The target is gamma-glutamylcyclotransferase from Microbacteriaceae.

Target sequence: MLDQPGVDDDAARTTHDVFSFGTLRQGSVQQAIYGGPVPTVPDSLVGWRLTTVRITDPAVIAASGSDEHPGIERSGDPADRVDGGVLTLDDGGLAATDRYESVGYERTSVVLASGREAWIYVPRPGVDA

Starting minibinder: SPPAFSNEEVRRFPAANPELFFKALKFVADYGKGFSDEELERKLKKRFPDAPPRMRKFLKQIR

A model of the two together, with the target as the first chain:
């Protein structure tokens, strides 16, 4: 089992780390999005804080029933941090995550408290901030 | 803790209608914590009328 050279081939080497402070960490959500659990380990964003993003588009507010949704922003204060988890995904997993996050969010790269480089999804520019 | 959905059943939700499921899942992840179960059920029925009742139950539990 542990002696499986094919695990290290080039086709299996492309992985992407995605940081989530939300429901993507839940096994049932991962099962639904990825077809099964994915490697997930705790990590943090230092110098970032959770926010509430104000929605001003009346059509969005009417559909959602809310003028707010969760967000994350850089604070610049090393005492601020957001605890979460890092999902390790293949190309298909990253595409599924992009599809899941596509409304209202865009992907950007950060360095986590562990030193790991990872993707996060932040609200698109132009949303109330 | 809430009743678990089996892995096989959860896999069926996106398989049956992936566009519907991913949109509903994102809606609940973004907005669901601000609603009671009754209000979320009403909004899911209105915005996603083709979502099966079992899918709506799953979505409310993962909020």
């Amino acid at each position: 089992m542990l002696d499986q050279p094919g695990v290290d081939d080039d086709a299996a080497r492309t992985t992407h780390d995605v940081f989530s402070f939300g429901t993507l960490r839940q096994g049932s959500v991962q099962q639904a999005i990825y077809g099964g659990p994915v490697p997930t380990v705790p990590d943090s964003l230092v110098g970032w804080r959770l926010t509430t993003v104000r929605i001003t588009d009346p059509a969005v507010i009417a559909a959602s029933g809310s003028d707010e949704h969760p967000g994350i922003e850089r604070s610049g204060d090393p005492a601020d941090r957001v605890d979460g988890g890092v999902l390790t995904l293949d190309d298909g997993g990253l595409a599924a995550t992009d599809r899941y996050e596509s409304v209202g969010y865009e992907r950007t790269s950060v360095v986590l408290a562990s030193g790991r480089e990872a993707w996060i999804y932040v609200p698109r520019p132009g949303v109330d901030a | 803790s809430p009743p678990a959905f089996s892995n096989e059943e959860v896999r069926r939700f996106p398989a049956a209608n992936p566009e519907l499921f991913f949109k509903a899942l994102k809606f609940v992840a973004d907005y669901g914590k601000g609603f009671s179960d009754e209000e979320l059920e009403r909004k899911l029925k209105k915005r996603f009328p083709d979502a099966p009742p079992r899918m709506r139950k799953f979505l409310k539990q993962i909020r």

All structures and effects described here are computed predictions, untested by experiment.

## Mutant 1: A29I, F35H

The change is A29I with F35H, and the predicted verdict is neutral for binding. In binder helix 2, A29 only grazes target T23 and Y100, whereas the larger isoleucine rests against target T23 and V29. The loop histidine loses F35's faint contact with target S64 and G65. The binder also shifts, bringing its P18 against target R99. The starting design remains the baseline.

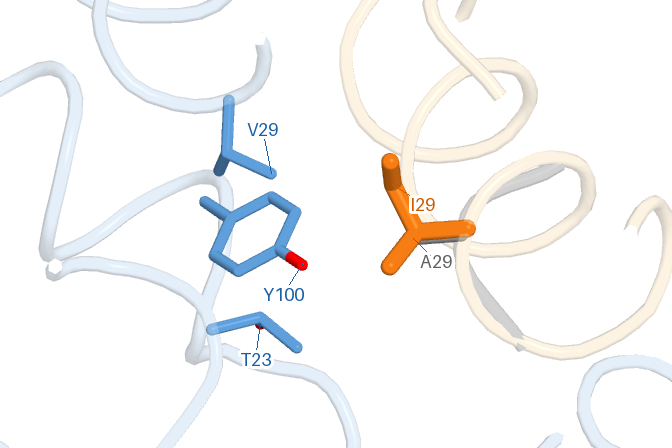
A29I near target T23, V29 and Y100, with the old binder overlaid on the new pose (old side chain gray, new orange, target residues blue). Throughout, dashed lines are the polar contacts of just the one model drawn; only those that persist from model to model count as bonds in the text.

## Mutant 2: F22Y, I62F

As a result of F22Y and I62F, predicted affinity decreases. In the baseline, binder F22 sits against target I33 and R99, and binder I62 brushes target S28. The mutant cannot be placed reliably, so its contacts offer no explanation, and it is dropped.

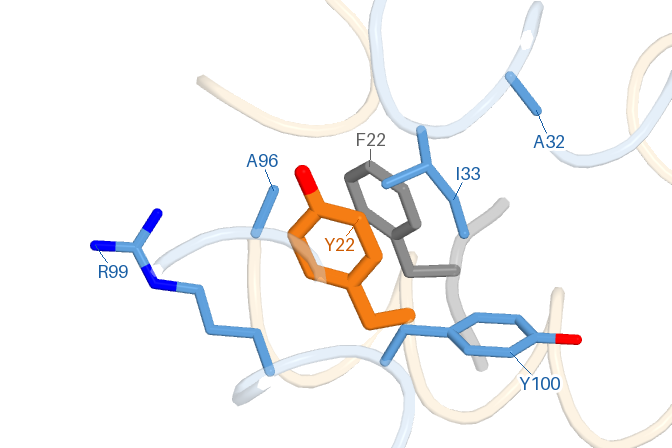
F22Y beside target I33, A96, R99 and Y100.

## Mutant 3: P18M, D30N

The outcome of P18M and D30N is no real change in predicted binding. Binder P18 and D30 lightly touch target R99 and H69, respectively, so there may be little to lose. The mutant's placement is uncertain, and the baseline stays.

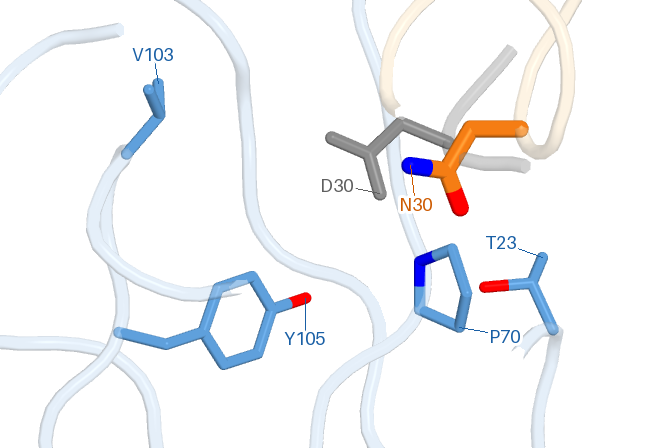
D30N with target T23, P70, V103 and Y105.

## Mutant 4: P14L, F27N, A29L

Together, P14L, F27N and A29L are predicted to destabilize binding. Beforehand, binder P14 has no lasting contact, F27 skims target A63, and A29 skims target T23 and Y100. No dependable arrangement emerges to explain the loss, and the mutant is discarded.

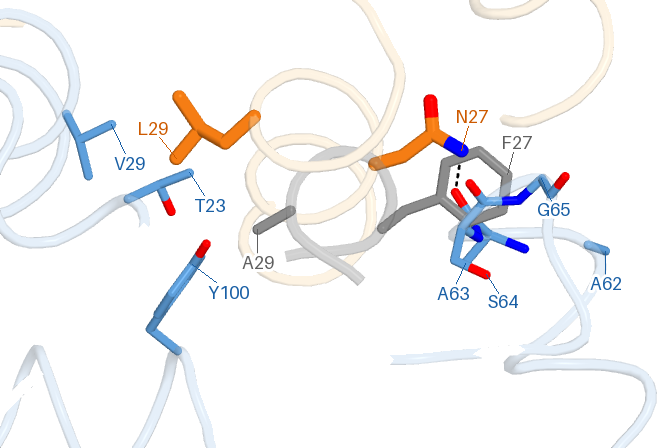
A29L and F27N near target T23, V29, A63 and Y100.

## Mutant 5: A29L, R47Q

With A29L and R47Q, predicted affinity holds. Binder L29 reaches target T23, V29 and Y100, Q47 settles closer to target A63, and binder R11 gains a hydrogen bond to the backbone of target G35. More contact brings no clear benefit, so the baseline stands. Tolerance of A29L here suggests that the previous loss involves P14L or F27N.

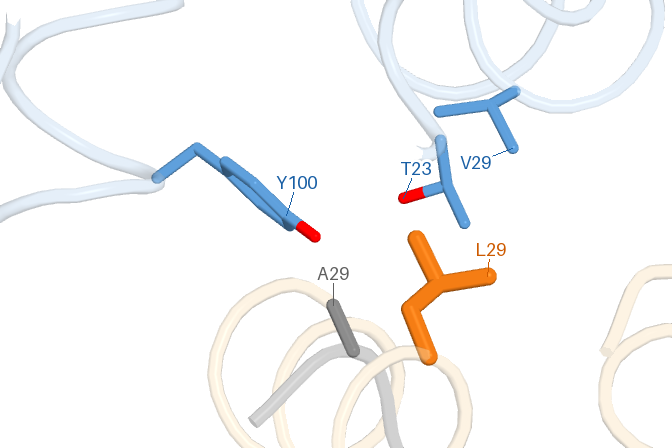
A29L among target T23, V29 and Y100.

## Mutant 6: R11K, Y31F

R11K and Y31F produce no real change in modelled binding. Binder position 11 loses a marginal contact with target G35, while F31 lies against target S64 as tyrosine does. The hydroxyl seems dispensable here. Neither mutation is kept.

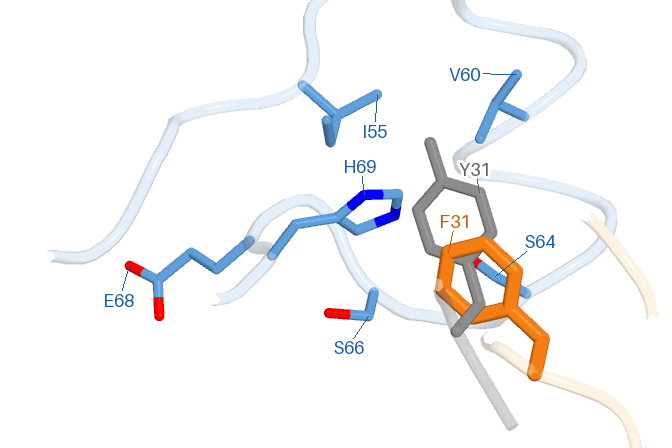
Y31F near target I55, S64 and H69.

## Mutant 7: P14K, D50G

For P14K with D50G, the predicted verdict is strongly stabilizing for binding. Where proline makes no lasting contact, K14 in binder helix 1 hydrogen-bonds to the backbone of target A32 and I33. Lysine's long, flexible chain suits reaching backbone carbonyls. Elsewhere, binder P18 meets target R99, and binder Y31 hydrogen-bonds to target H69.

Binder position 50 stays off the target, making K14 the likelier cause, although the mutations are not tested separately. This mutant becomes the baseline.

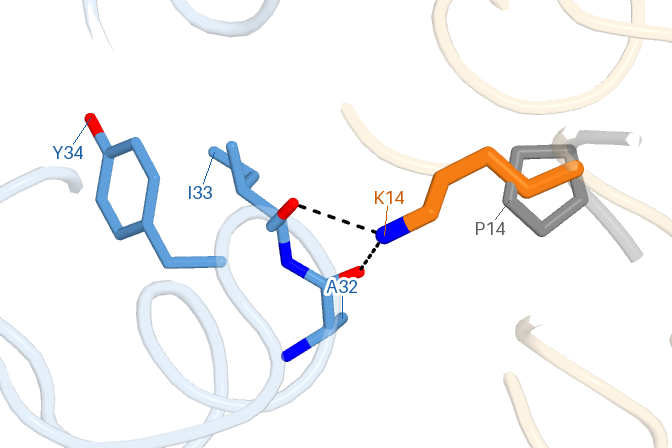
P14K beside target A32, I33 and Y34, with the old binder overlaid on the new pose.

## Mutant 8: N7E, K26I, I62W

As a result of N7E, K26I and I62W, predicted affinity decreases sharply. Binder K26 lies against target Y100 and forms a salt bridge with target E101, which isoleucine cannot do. Binder I62 rests on target S28 and hydrogen-bonds to it through its own backbone, an arrangement tryptophan might crowd. Binder N7 only grazes target Q31. With the mutant's position unresolved, these reasons remain tentative. The baseline stays.

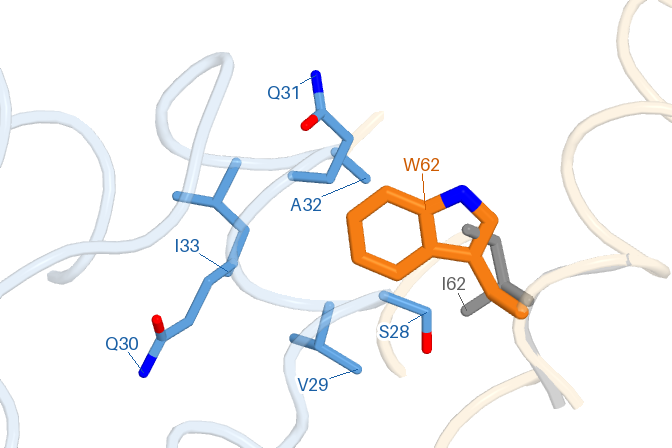
I62W near target S28, Q31 and A32, with the mutant overlaid on the earlier pose.

## Mutant 9: R47L, K60R

The outcome of R47L and K60R is a gain in predicted binding. In binder helix 3, arginine has no persistent partner on the target, but leucine nestles against target A59 and A63. Their methyl groups suit a nonpolar neighbour, plausibly explaining the gain, since binder position 60 stays out of contact. Both mutations enter the baseline.

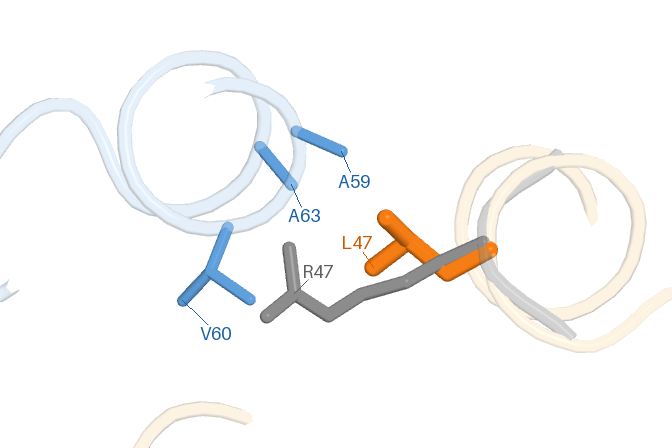
R47L with target A59, V60 and A63, the old binder overlaid on the new pose.

## Mutant 10: A4N, F5Y, N17Y

The combination of A4N, F5Y and N17Y is computed to destabilize binding. None of these binder loop positions engages the target beforehand, and afterwards only Y5 brushes target Q31 and A32. The contacts do not explain the loss, and the mutant is set aside.

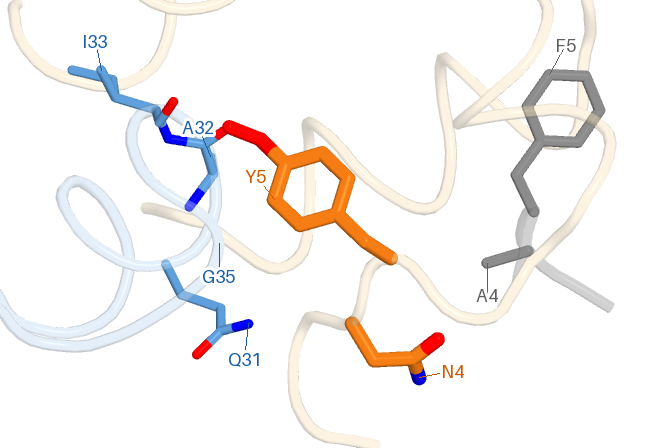
F5Y and A4N near target Q31, A32 and G35, with the old binder overlaid on the new pose.

## Mutant 11: F27W, K43Q

After F27W and K43Q, expected affinity holds. The binder's ring at 27 moves from target A63 to V60. Glutamine gives up K43's packing and backbone hydrogen bond at target A63 and merely grazes target A59, which binder L47 no longer covers. The larger ring may offset these losses. The baseline is unchanged.

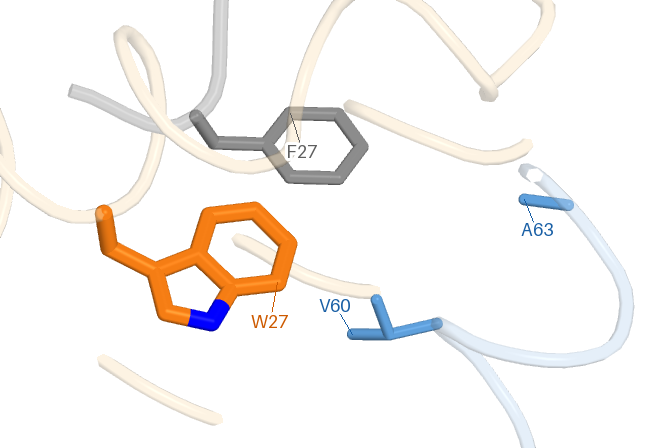
F27W beside target V60 and A63.

## Mutant 12: K26R, Y31F

K26R and Y31F yield no real change in predicted binding. Arginine preserves the contact with target Y100 and the salt bridge to E101, adding a hydrogen bond to the Y100 backbone. Binder F31 keeps target S64 and adds I55. Either long, positive side chain appears to serve at binder position 26, but neither mutation is adopted.

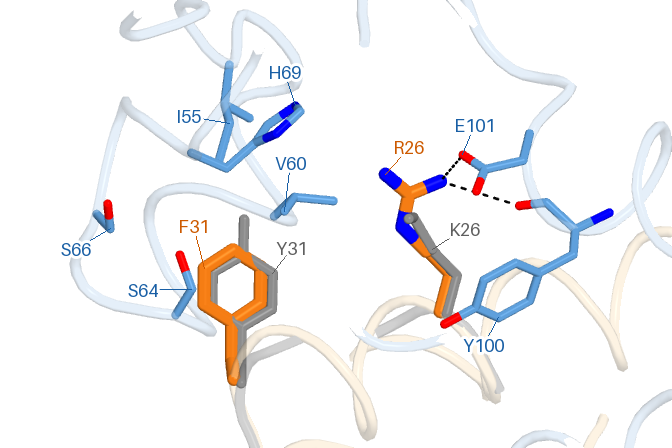
Y31F and K26R with target I55, S64, Y100 and E101.

## Mutant 13: F22L, K33N

The change is F22L with K33N, and the predicted verdict is strongly destabilizing for binding. Binder F22 spans target I33, A96, R99 and Y100, whereas the smaller leucine retains only R99 and Y100. Binder position 33 loses just a faint touch on target Q26, so poorer filling of the F22 site is the likelier cause. The baseline stands.

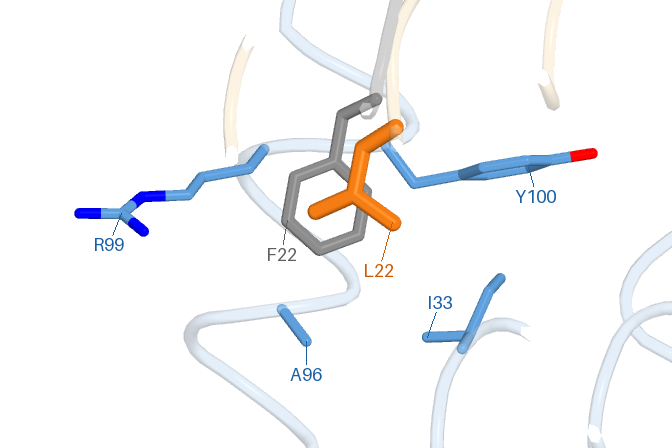
F22L among target I33, A96, R99 and Y100.

## Mutant 14: F22Y, Y31I, I62H

As a result of F22Y, Y31I and I62H, predicted affinity falls steeply. Binder Y22 keeps phenylalanine's neighbours, though burying its hydroxyl could be costly. Binder I31 loses target S64 and only skims A63, while H62 keeps its backbone hydrogen bond to target S28 but leans on Q31 instead. Binder K33 gains a hydrogen bond to target Q26, and binder K43 loses its packing against target A63. No single mutation can be blamed, and none is kept.

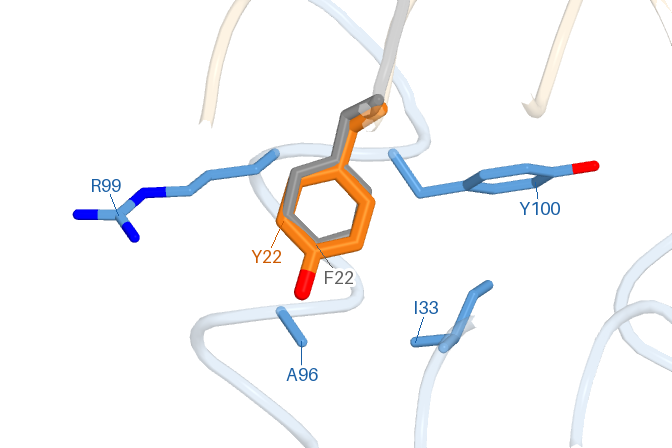
F22Y with target I33, A96, R99 and Y100.

## Mutant 15: K14R, A29Q, A51L

The outcome of K14R, A29Q and A51L is no real change in computed binding. Binder R14 bonds to the backbone of target A32 but no longer I33. Binder Q29 replaces alanine's packing against target T23 with a hydrogen bond and reaches V29, while binder position 51 stays clear. Elsewhere, binder N7 meets target Q31, but binder L25 leaves target A32 and binder I62 loses its bond to target S28. Gains and losses may cancel, and the baseline stays.

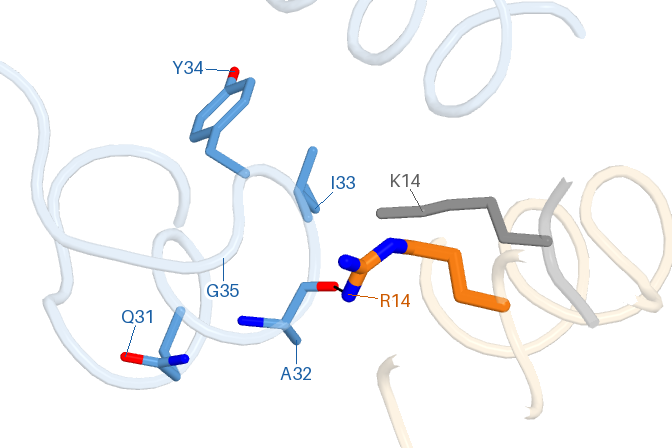
K14R beside target Q31, A32, I33 and Y34.

## Mutant 16: N7S, P18H, L25F

Together, N7S, P18H and L25F are predicted to destabilize binding severely. In the baseline, binder L25 fits among target A32, I33 and Y100, binder P18 rests on target R99, and binder N7 brushes target Q31. A rigid phenyl ring may overfill the leucine's site, but no trustworthy placement is available to confirm this. The mutant is dropped.

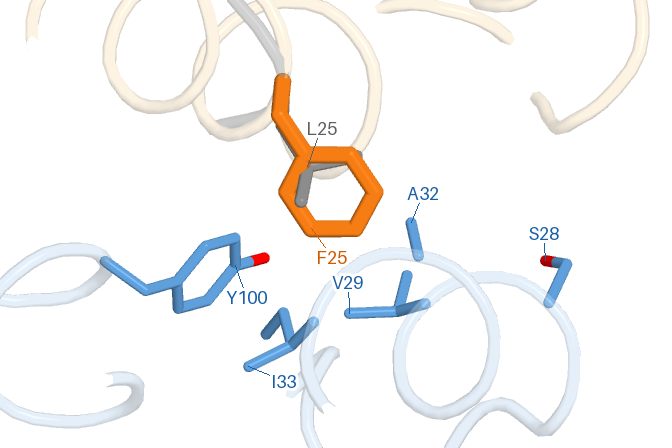
L25F near target A32, I33 and Y100, with the mutant overlaid on the earlier pose.

## Mutant 17: N17Y, F35L, F48Y

With N17Y, F35L and F48Y, predicted affinity increases. Binder Y48 hydrogen-bonds to the backbone of target A63, where phenylalanine, lacking a hydroxyl, has no lasting contact. Binder L35 gives up target S64, and binder position 17 remains off the interface. Binder N7 gains hydrogen bonds to target Q31 and the G35 backbone, while binder P18, F21 and F27 release target R99, A32 and A63, respectively. The new bonds may outweigh the lost packing, though no mutation is isolated. This mutant becomes the baseline.

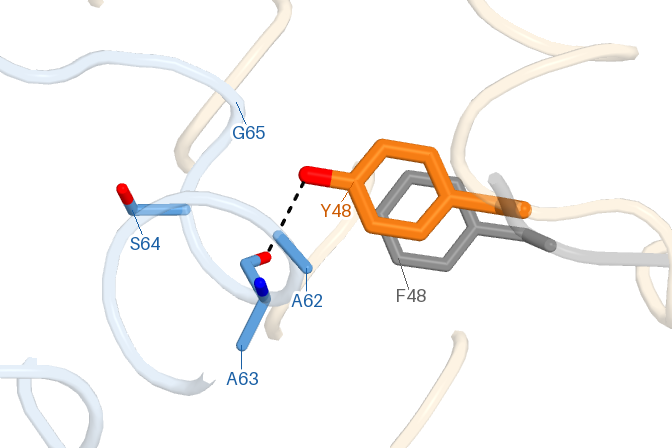
F48Y beside target A62, A63, S64 and G65.

## What the target favors

Mutant 17 is the best design overall, with far better predicted binding than the start. It carries P14K, N17Y, F35L, R47L, F48Y, D50G and K60R.

Final sequence: SPPAFSNEEVRRFKAAYPELFFKALKFVADYGKGLSDEELERKLKKLYPGAPPRMRKFLRQIR

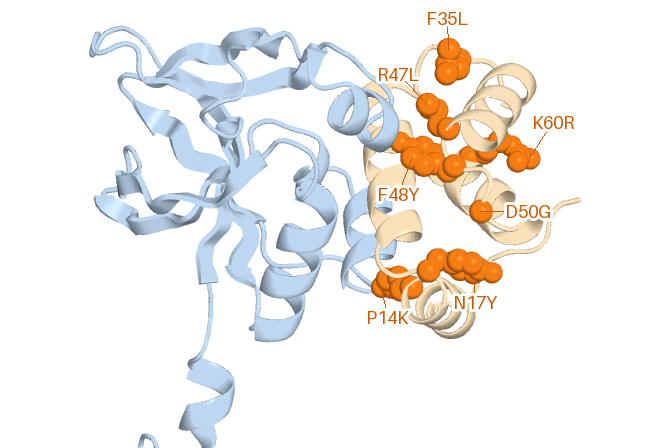
The final complex, with the target pale blue, the binder pale orange and side chains that differ from the start as orange spheres.

The predictions favor a nonpolar centre on binder helix 2, with phenylalanine at 22 and leucine at 25 against target I33 and Y100. Beside it, they favor a long, positive side chain at 26 to pair with target E101. Binder position 29 tolerates varied side chains, and 31 accepts tyrosine or phenylalanine.

Around this centre, improvements accompany hydrogen-bond donors that reach the target's backbone: binder K14 to A32 and I33 (arginine appears tolerated), Y48 to A63, and N7 to G35. Nonpolar packing complements them, with binder L47 finally against target G65 and binder I62 against target S28.

The predictions argue against shrinking binder F22 or adding a hydroxyl to it, enlarging L25, removing the charge at 26, or putting a ring at 62, although each warning comes from combined mutations. Extra contacts alone do not ensure better predicted binding.